Target, a MarR family protein from Planctomycetota: MTGHDLAMALRGAYLAMHRRTDAALAEHGITADQFVLIAALAHGEATTQRELARRAASDPNTVRAMILLLEGQKLVVRAPHPTDARARTVALTAKGRRVYEQLWTASESVRERLLATVGEQNAPLLLSLLESVSRGLGNSTDKTEPTTIPVSSPA

Starting design, a 68-residue minibinder: SLLRIFLIALAGIISAPMAPLNDYYDEYLGDDGDDDDEIKKKKLKWAKISYSLYRAKMKIYYYLNENQ

Modelled complex:
């Protein structure tokens, strides 16, 4: 067992879940990554584009593109930040909150399959370990550092 | 396996040409609100293109993950 084996397993698990989530949300015209942003806004976990970029673990330009597309669908609004002229706030519209509820329901089968696959007795330990990985690998990430999650593997 | 190598290279090629354009504006520069309608329309067009390329890259990653 090597660190590489763990990295490939994490990547494989992420891609499998991501694909299933994309499929579950497709009829709503919303992607898995857009759902992550919408959920963060709905839960009050982010209020700016920079905070959303950090939570999506994606490059800022992809997050900006997602926000512009969501704004075009009238799911979010952007506004000047009240105390920082360089920042823009992002908030869900009323339509955005209703769509979020639909996406949560539509993705339930993915979450149920994940829990069933892991086993309810194992889930607390897995969650704890994944949280440790996130803290250990992500605690020094800032706006000048790209996302370091490997996206390609050797053939 | 040659198909796999080709798809990895293609995903890299798709991503690379967009990176310089994607660095123009930090969202904290704050001047989107002053854009006229034509600039906003152009930015939305580029957002659609950029996100479509990202989505194509993700689909390639799904394929490679399923066929390792």
């Amino acid at each position: 067992m090597t660190g590489h084996d763990l990295a490939m397993a994490l990547r494989g698990a992420y891609l499998a879940m991501h694909r299933r989530t994309d499929a579950a949300l497709a009829e709503h015209g919303i992607t898995a990554d857009q759902f992550v942003l919408i959920a963060a806004l709905a839960h009050g976990e982010a209020t700016t584009q920079r905070e959303l970029a950090r939570r999506a673990a994606s490059d800022p330009n992809t997050v900006r593109a997602m926000i512009l597309l969501l704004e075009g669908q009238k799911l979010v609004v952007r506004a000047p930040h009240p105390t920082d002229a360089r920042a823009r706030t992002v908030a869900l519209t009323a339509k955005g909150r209703r769509v979020y509820e639909q996406l949560w329901t539509a993705s339930e089968s993915v979450r149920e399959r994940l829990l069933a696959t892991v086993g309810e007795q194992n889930a607390p330990l897995l969650l704890s370990l994944l949280e440790s990985v996130s803290r250990g690998l992500g605690n020094s990430t800032d706006k000048t550092e790209p996302t370091t999650i490997p996206v390609s593997s050797p053939a | 396996s040659l198909l796999r190598i080709f798809l990895i290279a293609l995903a890299g090629i798709i991503s690379a040409p967009m990176a310089p354009l994607n660095d123009y504006y930090d969202e904290y520069l704050g001047d989107d609100g002053d854009d006229d309608d034509e600039i906003k329309k152009k930015k939305l067009k580029w957002a659609k293109i950029s996100y479509s390329l990202y989505r194509a890259k993700m689909k390639i990653y799904y394929y490679l993950n399923e066929n390792q």

The site lay mostly on the target's helices. One part ran from target Arg11 to Asp22 and included Leu15, His18 and Arg19. Target Thr31, Asp33 and Gln34 formed a polar middle, and the stretch from Asn61 to Leu69 supplied a largely nonpolar patch, with Arg78 and Arg88 on nearby strands. The binder had two helices joined by a loop, and the second helix made most of the starting contacts.

All structures here were computer models, and all effects on binding were predicted from them rather than measured.

## Variant 1: Tyr51 and Tyr61

Our calculations indicated that alanine in place of both binder Tyr51 and Tyr61 disfavored complex formation. Tyr51 had hydrogen-bonded to target Thr31 and nestled against Thr31, Gln34, Thr62, Met66 and Leu69, while binder Tyr61 had rested on target Leu15. With both rings gone, the binder could not be placed reliably. Alanine can neither fill a tyrosine's space nor replace its hydroxyl. The broader contacts of Tyr51 made it the likelier loss, although the edits were not separated. The starting sequence remained the working design.

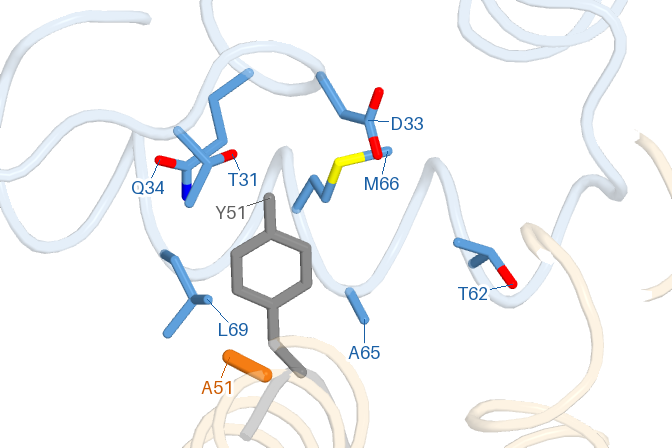
Alanine (orange) in place of binder Tyr51 (gray), with target residues in blue, including Thr31, Gln34, Thr62, Met66 and Leu69. Only one of the repeated predictions is pictured each time, with dashes for its possible hydrogen bonds; the text counts only contacts that most of the models share.

## Variant 2: Gly30 and Ala47

When isoleucine in place of binder Gly30 and methionine in place of Ala47 were modeled, the complex was destabilized. Gly30, in the loop, had only grazed target Arg88, whereas Ala47 had sat against target Ala65 and Leu68. No dependable pose emerged for the variant. Methionine may have been too long for the gap between the helices, or isoleucine may have restricted the loop. Neither edit was kept.

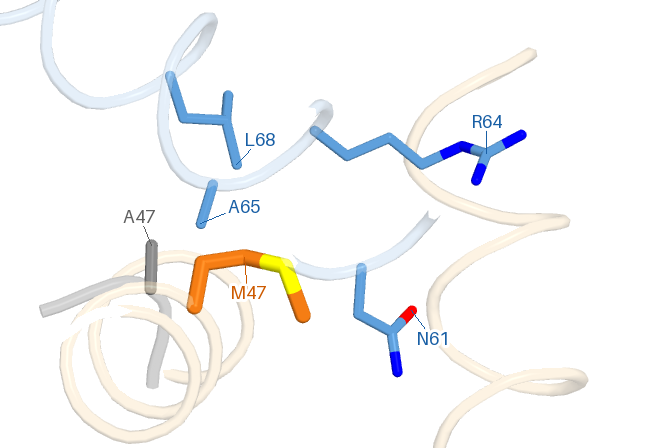
Methionine in place of binder Ala47, with target Asn61, Arg64, Ala65 and Leu68.

## Variant 3: Leu29 and Ala47

Next came tyrosine in place of binder Leu29 and tryptophan in place of Ala47. The pair was predicted to hurt binding severely and was dropped. Leu29 had made only glancing contact with target Arg86, and the new contacts could not be read because the pose was uncertain. Both variants that enlarged binder Ala47 had now lost ground, which suggested little spare room beside target Ala65 and Leu68, though each carried a second edit.

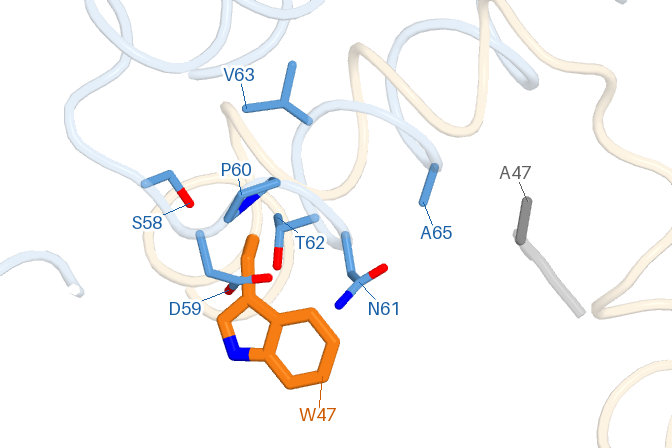
Tryptophan in place of binder Ala47, with the variant laid onto the earlier pose near target Asn61, Thr62 and Ala65.

## Variant 4: Ile5

Leucine in place of binder Ile5 was logged as probably indistinguishable from the working design in predicted binding. Neither side chain held a lasting contact with the target from this first-helix position, although the pose shifted. The exchange preserved size and nonpolar character, which was consistent with the flat result. It was not adopted.

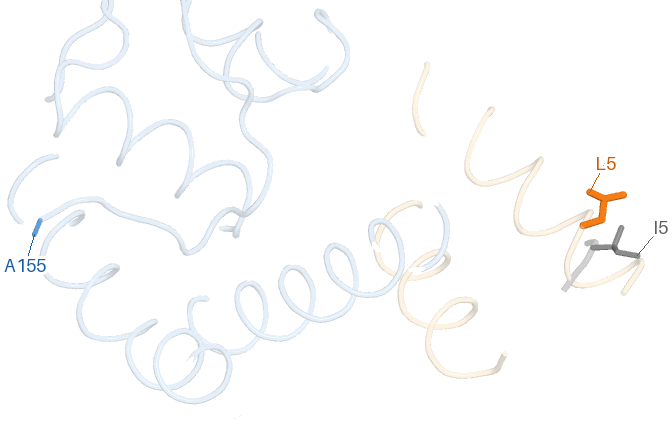
Leucine in place of binder Ile5, with target Ala155.

## Variant 5: Ile5

With glutamate in place of binder Ile5, predicted engagement of the target intensified. The pose shifted again, but glutamate had no stable partner on the target, just as isoleucine had none. Unlike leucine, it introduced a negative charge, yet the contacts did not explain the gain. This variant became the working design.

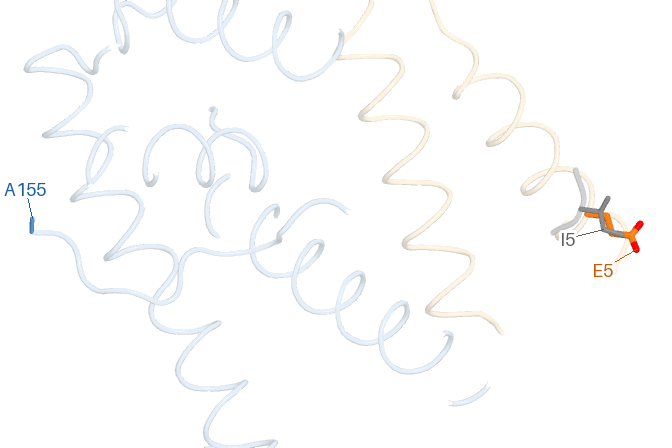
Glutamate in place of binder Ile5, with target Ala155.

## Variant 6: Leu29

The calculations indicated that valine in place of binder Leu29 was neutral toward complex formation. In the working design, this leucine at the end of the first helix brushed target Arg88, and the shorter valine made no persistent contact. So faint a touch apparently contributed little. Leu29 stayed.

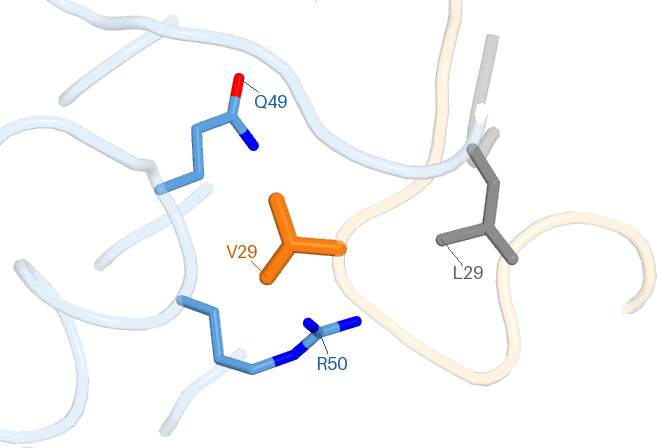
Valine in place of binder Leu29, with the old binder laid onto the new pose near target Gln49 and Arg50.

## Variant 7: Tyr61

When glutamate in place of binder Tyr61 was modeled, the stability of the complex was essentially unaffected. Glutamate kept the second helix's contact with target Leu15 and added a salt bridge to target Arg11. That charge pair may have only repaid the cost of drawing charged groups away from water, as often happens at a protein surface. The edit was not carried forward.

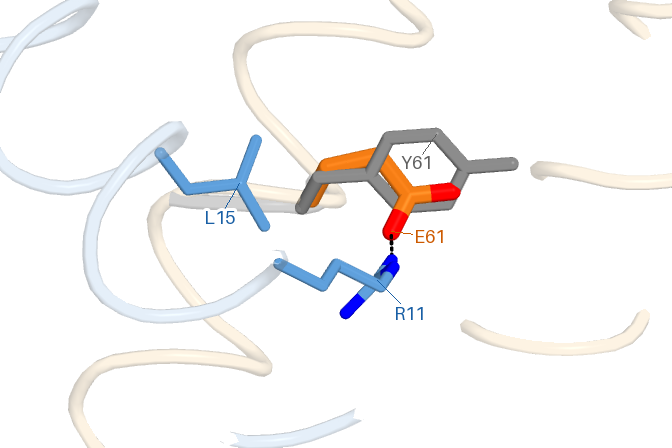
Glutamate in place of binder Tyr61, with target Arg11 and Leu15.

## Variant 8: Gly30 and Glu66

This variant put asparagine in place of binder Gly30 and aspartate in place of Glu66. Predicted binding hardly changed. Where glycine had skimmed target Arg88, asparagine hydrogen-bonded to the backbone of target Arg86 and lay against Arg86 and Ala87. Near the end of the binder's second helix, the shorter aspartate kept the salt bridge to target Arg19 but lost glutamate's packing against it. A gain and a loss may have canceled, or both may have been minor. Neither edit was kept.

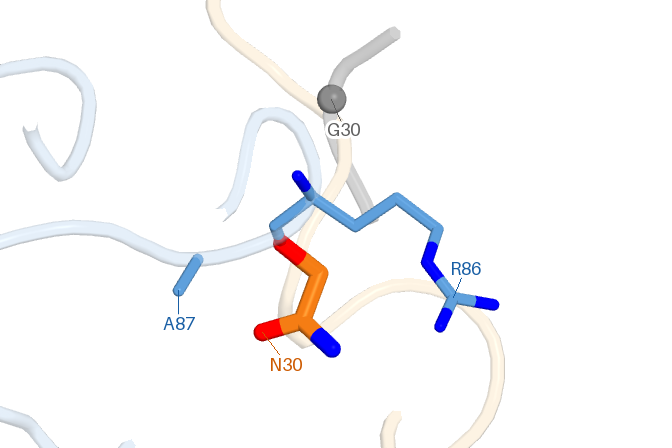
Asparagine in place of binder Gly30, with the old binder laid onto the new pose beside target Arg86 and Ala87.

## Variant 9: Tyr61

We noted leucine in place of binder Tyr61 as probably level with the working design in computed affinity. Leucine leaned on target Leu15 as tyrosine had, suggesting that this nonpolar contact needed neither a ring nor a hydroxyl. The working design was unchanged.

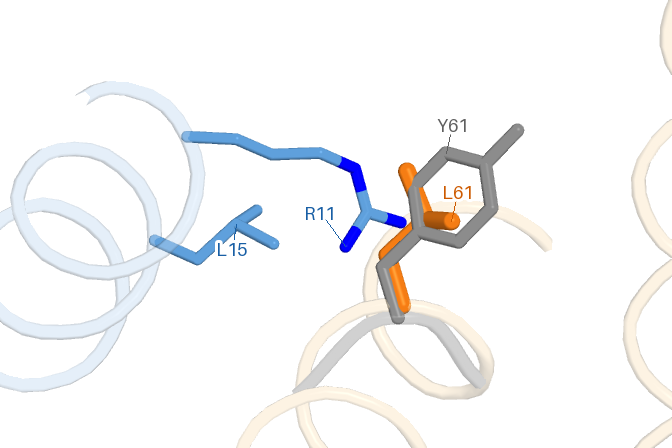
Leucine in place of binder Tyr61, with target Arg11 and Leu15.

## Variant 10: Tyr54

With phenylalanine in place of binder Tyr54, modeled engagement of the target persisted about unchanged. The ring, midway along the second helix, still lay against target Asp33 and Thr62, but removing the hydroxyl removed the hydrogen bond to Asp33. That bond seemed to add little, perhaps because water could satisfy the aspartate equally well. Tyr54 was retained.

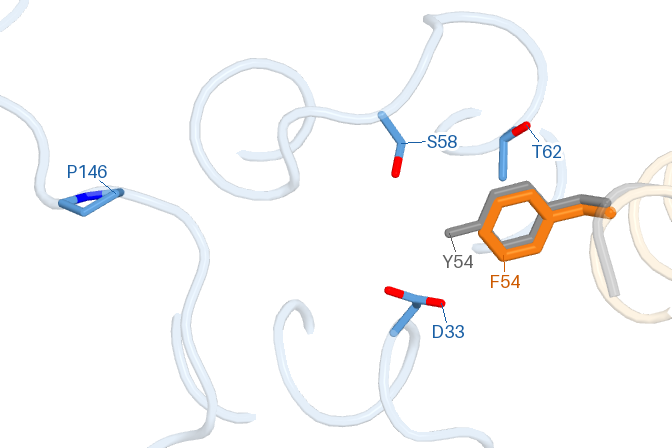
Phenylalanine in place of binder Tyr54, with target Asp33, Ser58, Thr62 and Pro146.

## Variant 11: Tyr61

By our calculations, phenylalanine in place of binder Tyr61 neither favored nor disfavored complex formation. The contact with target Leu15 survived once more. Tyrosine, glutamate, leucine and phenylalanine had all reached that leucine and fared alike, so the position appeared tolerant of quite different chemistry. The working design kept its tyrosine.

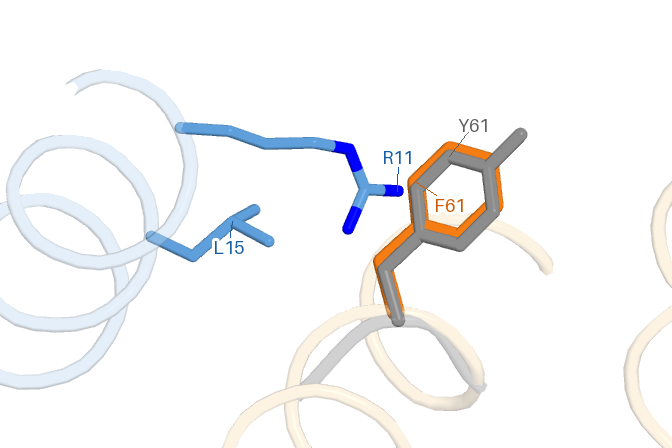
Phenylalanine in place of binder Tyr61, with target Arg11 and Leu15.

## Variant 12: Lys43

Modeling arginine in place of binder Lys43 left the complex about as stable as before. From the second helix, lysine had just reached target Leu68, while arginine settled against it. Binder Asp32 also gained a salt bridge to target Arg88. The edit preserved a long, positively charged side chain, and the added contacts brought no clear benefit, so it was set aside.

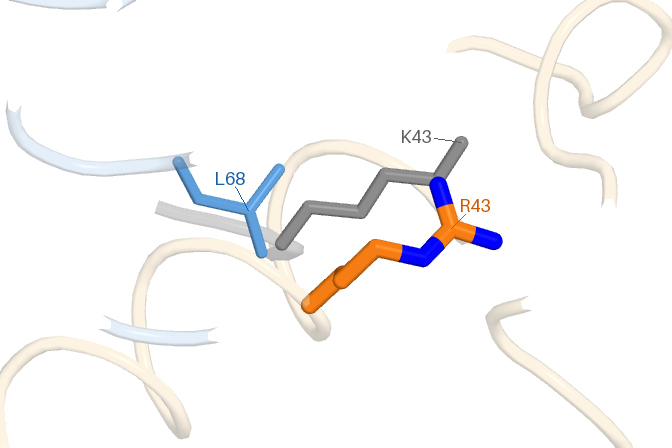
Arginine in place of binder Lys43, with target Leu68.

## Variant 13: Asp23

The next edit was lysine in place of binder Asp23. It was predicted to help binding greatly. This first-helix aspartate had hydrogen-bonded to target Asn61 in the starting model, but it had no regular partner in the working design, and lysine found none either.

The differences appeared elsewhere. Binder Trp46 now lay against target Arg64, and binder Lys43 rested on target Leu68, while also approaching the like charge of target Arg78. Reversing the charge may have helped indirectly, by changing how the binder sat on the site. Lys23 joined Glu5 in the working design.

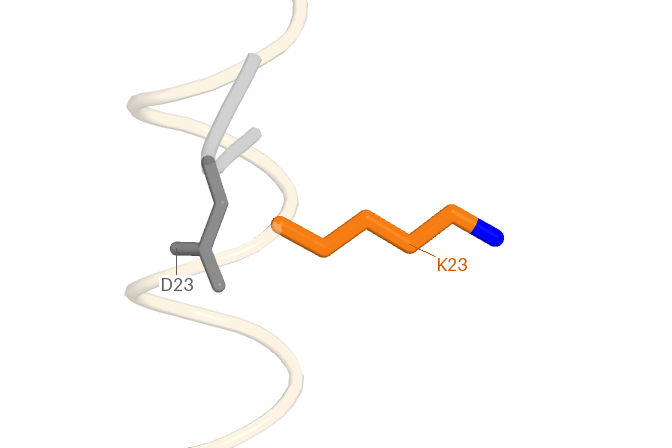
Lysine in place of binder Asp23, with the old binder laid onto the new pose and no target residue near enough to draw.

## Variant 14: Asp31 and Lys43

Glutamine in place of binder Asp31, with isoleucine in place of Lys43, was flagged in the predictions as probably much looser than the working design. Loop position 31 touched target Arg64 only lightly, before and after. Isoleucine kept the contact with target Leu68 and removed the positive charge near target Arg78, and binder Asp32 gained salt bridges to target Arg64, Arg78 and Arg88. These changes looked favorable and did not account for the large loss. Both edits were dropped.

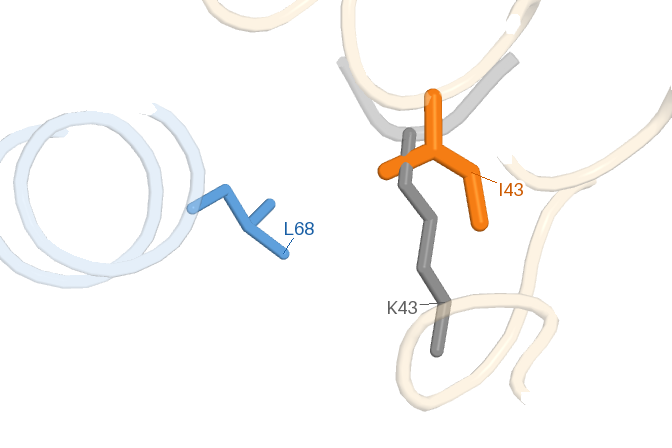
Isoleucine in place of binder Lys43, with target Leu68.

## Variant 15: Asp26 and Lys43

With glutamine in place of binder Asp26 and serine in place of Lys43, predicted engagement waned sharply. Asp26, on the first helix, had formed a salt bridge with target Arg64, whereas the neutral glutamine merely grazed target Asn61. The short serine scarcely reached target Leu68, where lysine's hydrocarbon stem could rest. Losing the charge pair, the packing or both could have been responsible. Neither edit was kept.

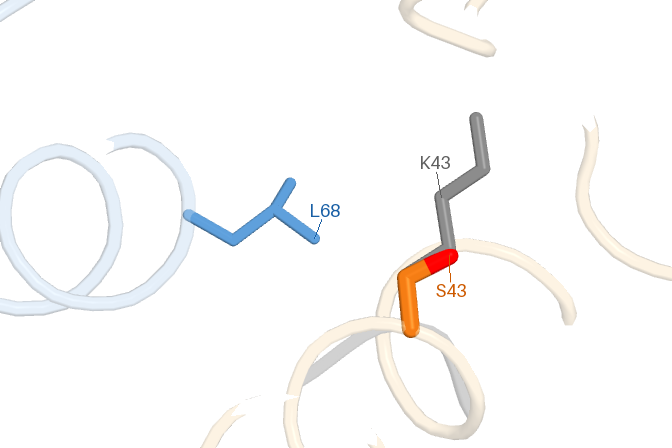
Serine in place of binder Lys43, with target Leu68.

## Variant 16: binder Gly12

Our calculations indicated that alanine in place of binder Gly12 strongly disfavored complex formation. Neither residue had a sustained contact with the target, yet the interface rearranged. Binder Trp46 left target Arg64, and binder Lys43 moved away from target Leu68 and Arg78. In the binder's loop, Asp31 paired with target Arg88, while Asp32 paired with target Arg78 but came near the like charge of target Glu71.

The added methyl group may have disturbed the fit of the first helix within the binder. The contacts lost were those that had appeared with Lys23, which hinted that the earlier arrangement mattered. Glycine stayed.

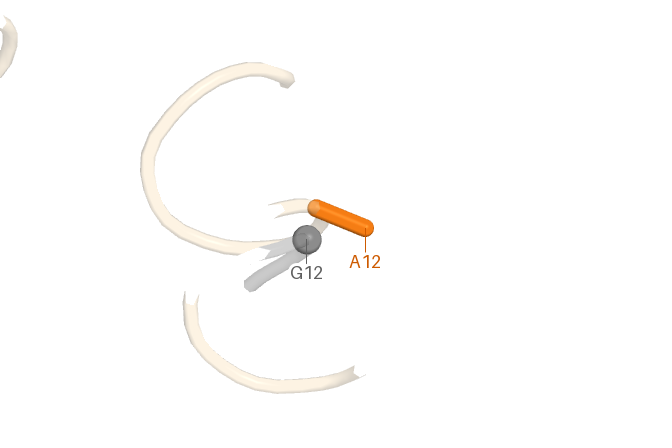
Alanine in place of binder Gly12, with no target residue near enough to draw.

## Variant 17: Pro17 and Lys48

When isoleucine in place of binder Pro17 and glutamate in place of Lys48 were modeled, the complex was stabilized. Position 17 had no lasting target contact in either form. On the second helix, Lys48 had lain against target Leu69, which glutamate only brushed, so the contacts did not explain the gain. Replacing proline may have steadied the first helix, or the negative charge may have suited an arginine-rich site. Neither edit was tested alone, and both were carried forward.

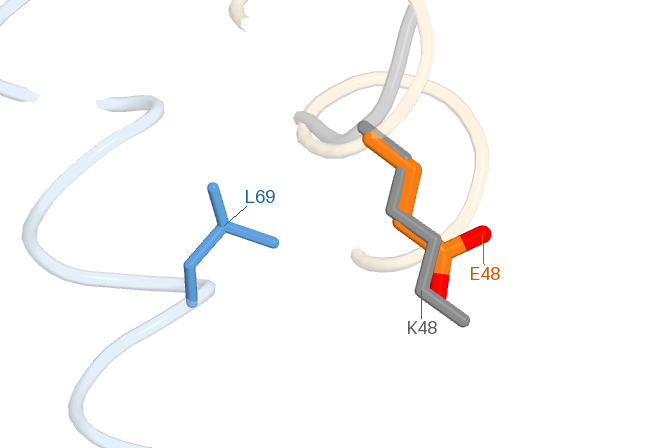
Glutamate in place of binder Lys48, with target Leu69.

## The final design

Variant 17 was the best design overall, with predicted binding far better than at the start. It carried glutamate in place of Ile5, isoleucine in place of Pro17, lysine in place of Asp23 and glutamate in place of Lys48, and its interface was modeled with confidence.

Final sequence: SLLREFLIALAGIISAIMAPLNKYYDEYLGDDGDDDDEIKKKKLKWAEISYSLYRAKMKIYYYLNENQ

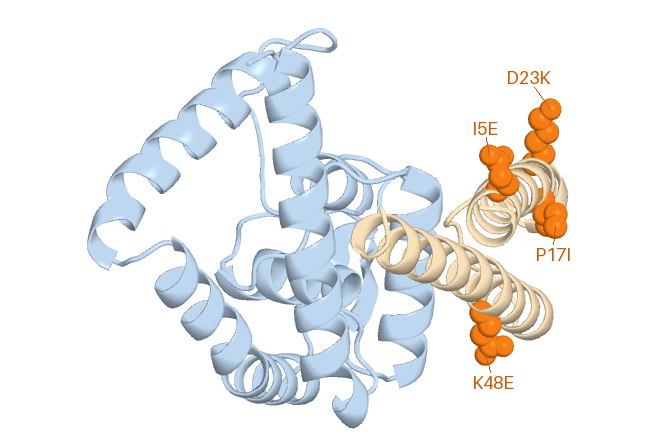
The whole final complex, with the target in pale blue, the binder in pale orange and the side chains that differ from the start as orange spheres.

## What this target wants from a binder

The predictions favored a helix laid across the site, with binder Tyr51 at its center, hydrogen-bonding to target Thr31 and filling the space by target Gln34, Thr62, Met66 and Leu69. At binder position 54, either tyrosine or phenylalanine served, and position 61 accepted varied side chains that reached target Leu15. Binder Arg55 and Glu66 formed salt bridges with target Asp22 and Arg19, respectively. Binder Met58 and Tyr62 met target His18, and binder Asn65 bonded to the backbone of target Gly12, although these three and Arg55 were never edited.

Along target Arg64 to Leu69, the favored arrangement had a small alanine at binder position 47, a long basic side chain at 43, and binder Trp46 and Asp26 against target Arg64. Away from the interface, the models preferred Glu5, Gly12 and Lys23 in the binder, and they favored Ile17 together with Glu48 at its edge.

The predictions argued against replacing binder Gly12 even with alanine. On the weaker evidence of paired edits, they also argued against trimming Tyr51, enlarging Ala47, neutralizing Asp26 or Asp31, and removing the charge of Lys43. Extra salt bridges to the target's arginines repeatedly appeared without any predicted gain, so a new charge pair alone was a poor reason to keep an edit.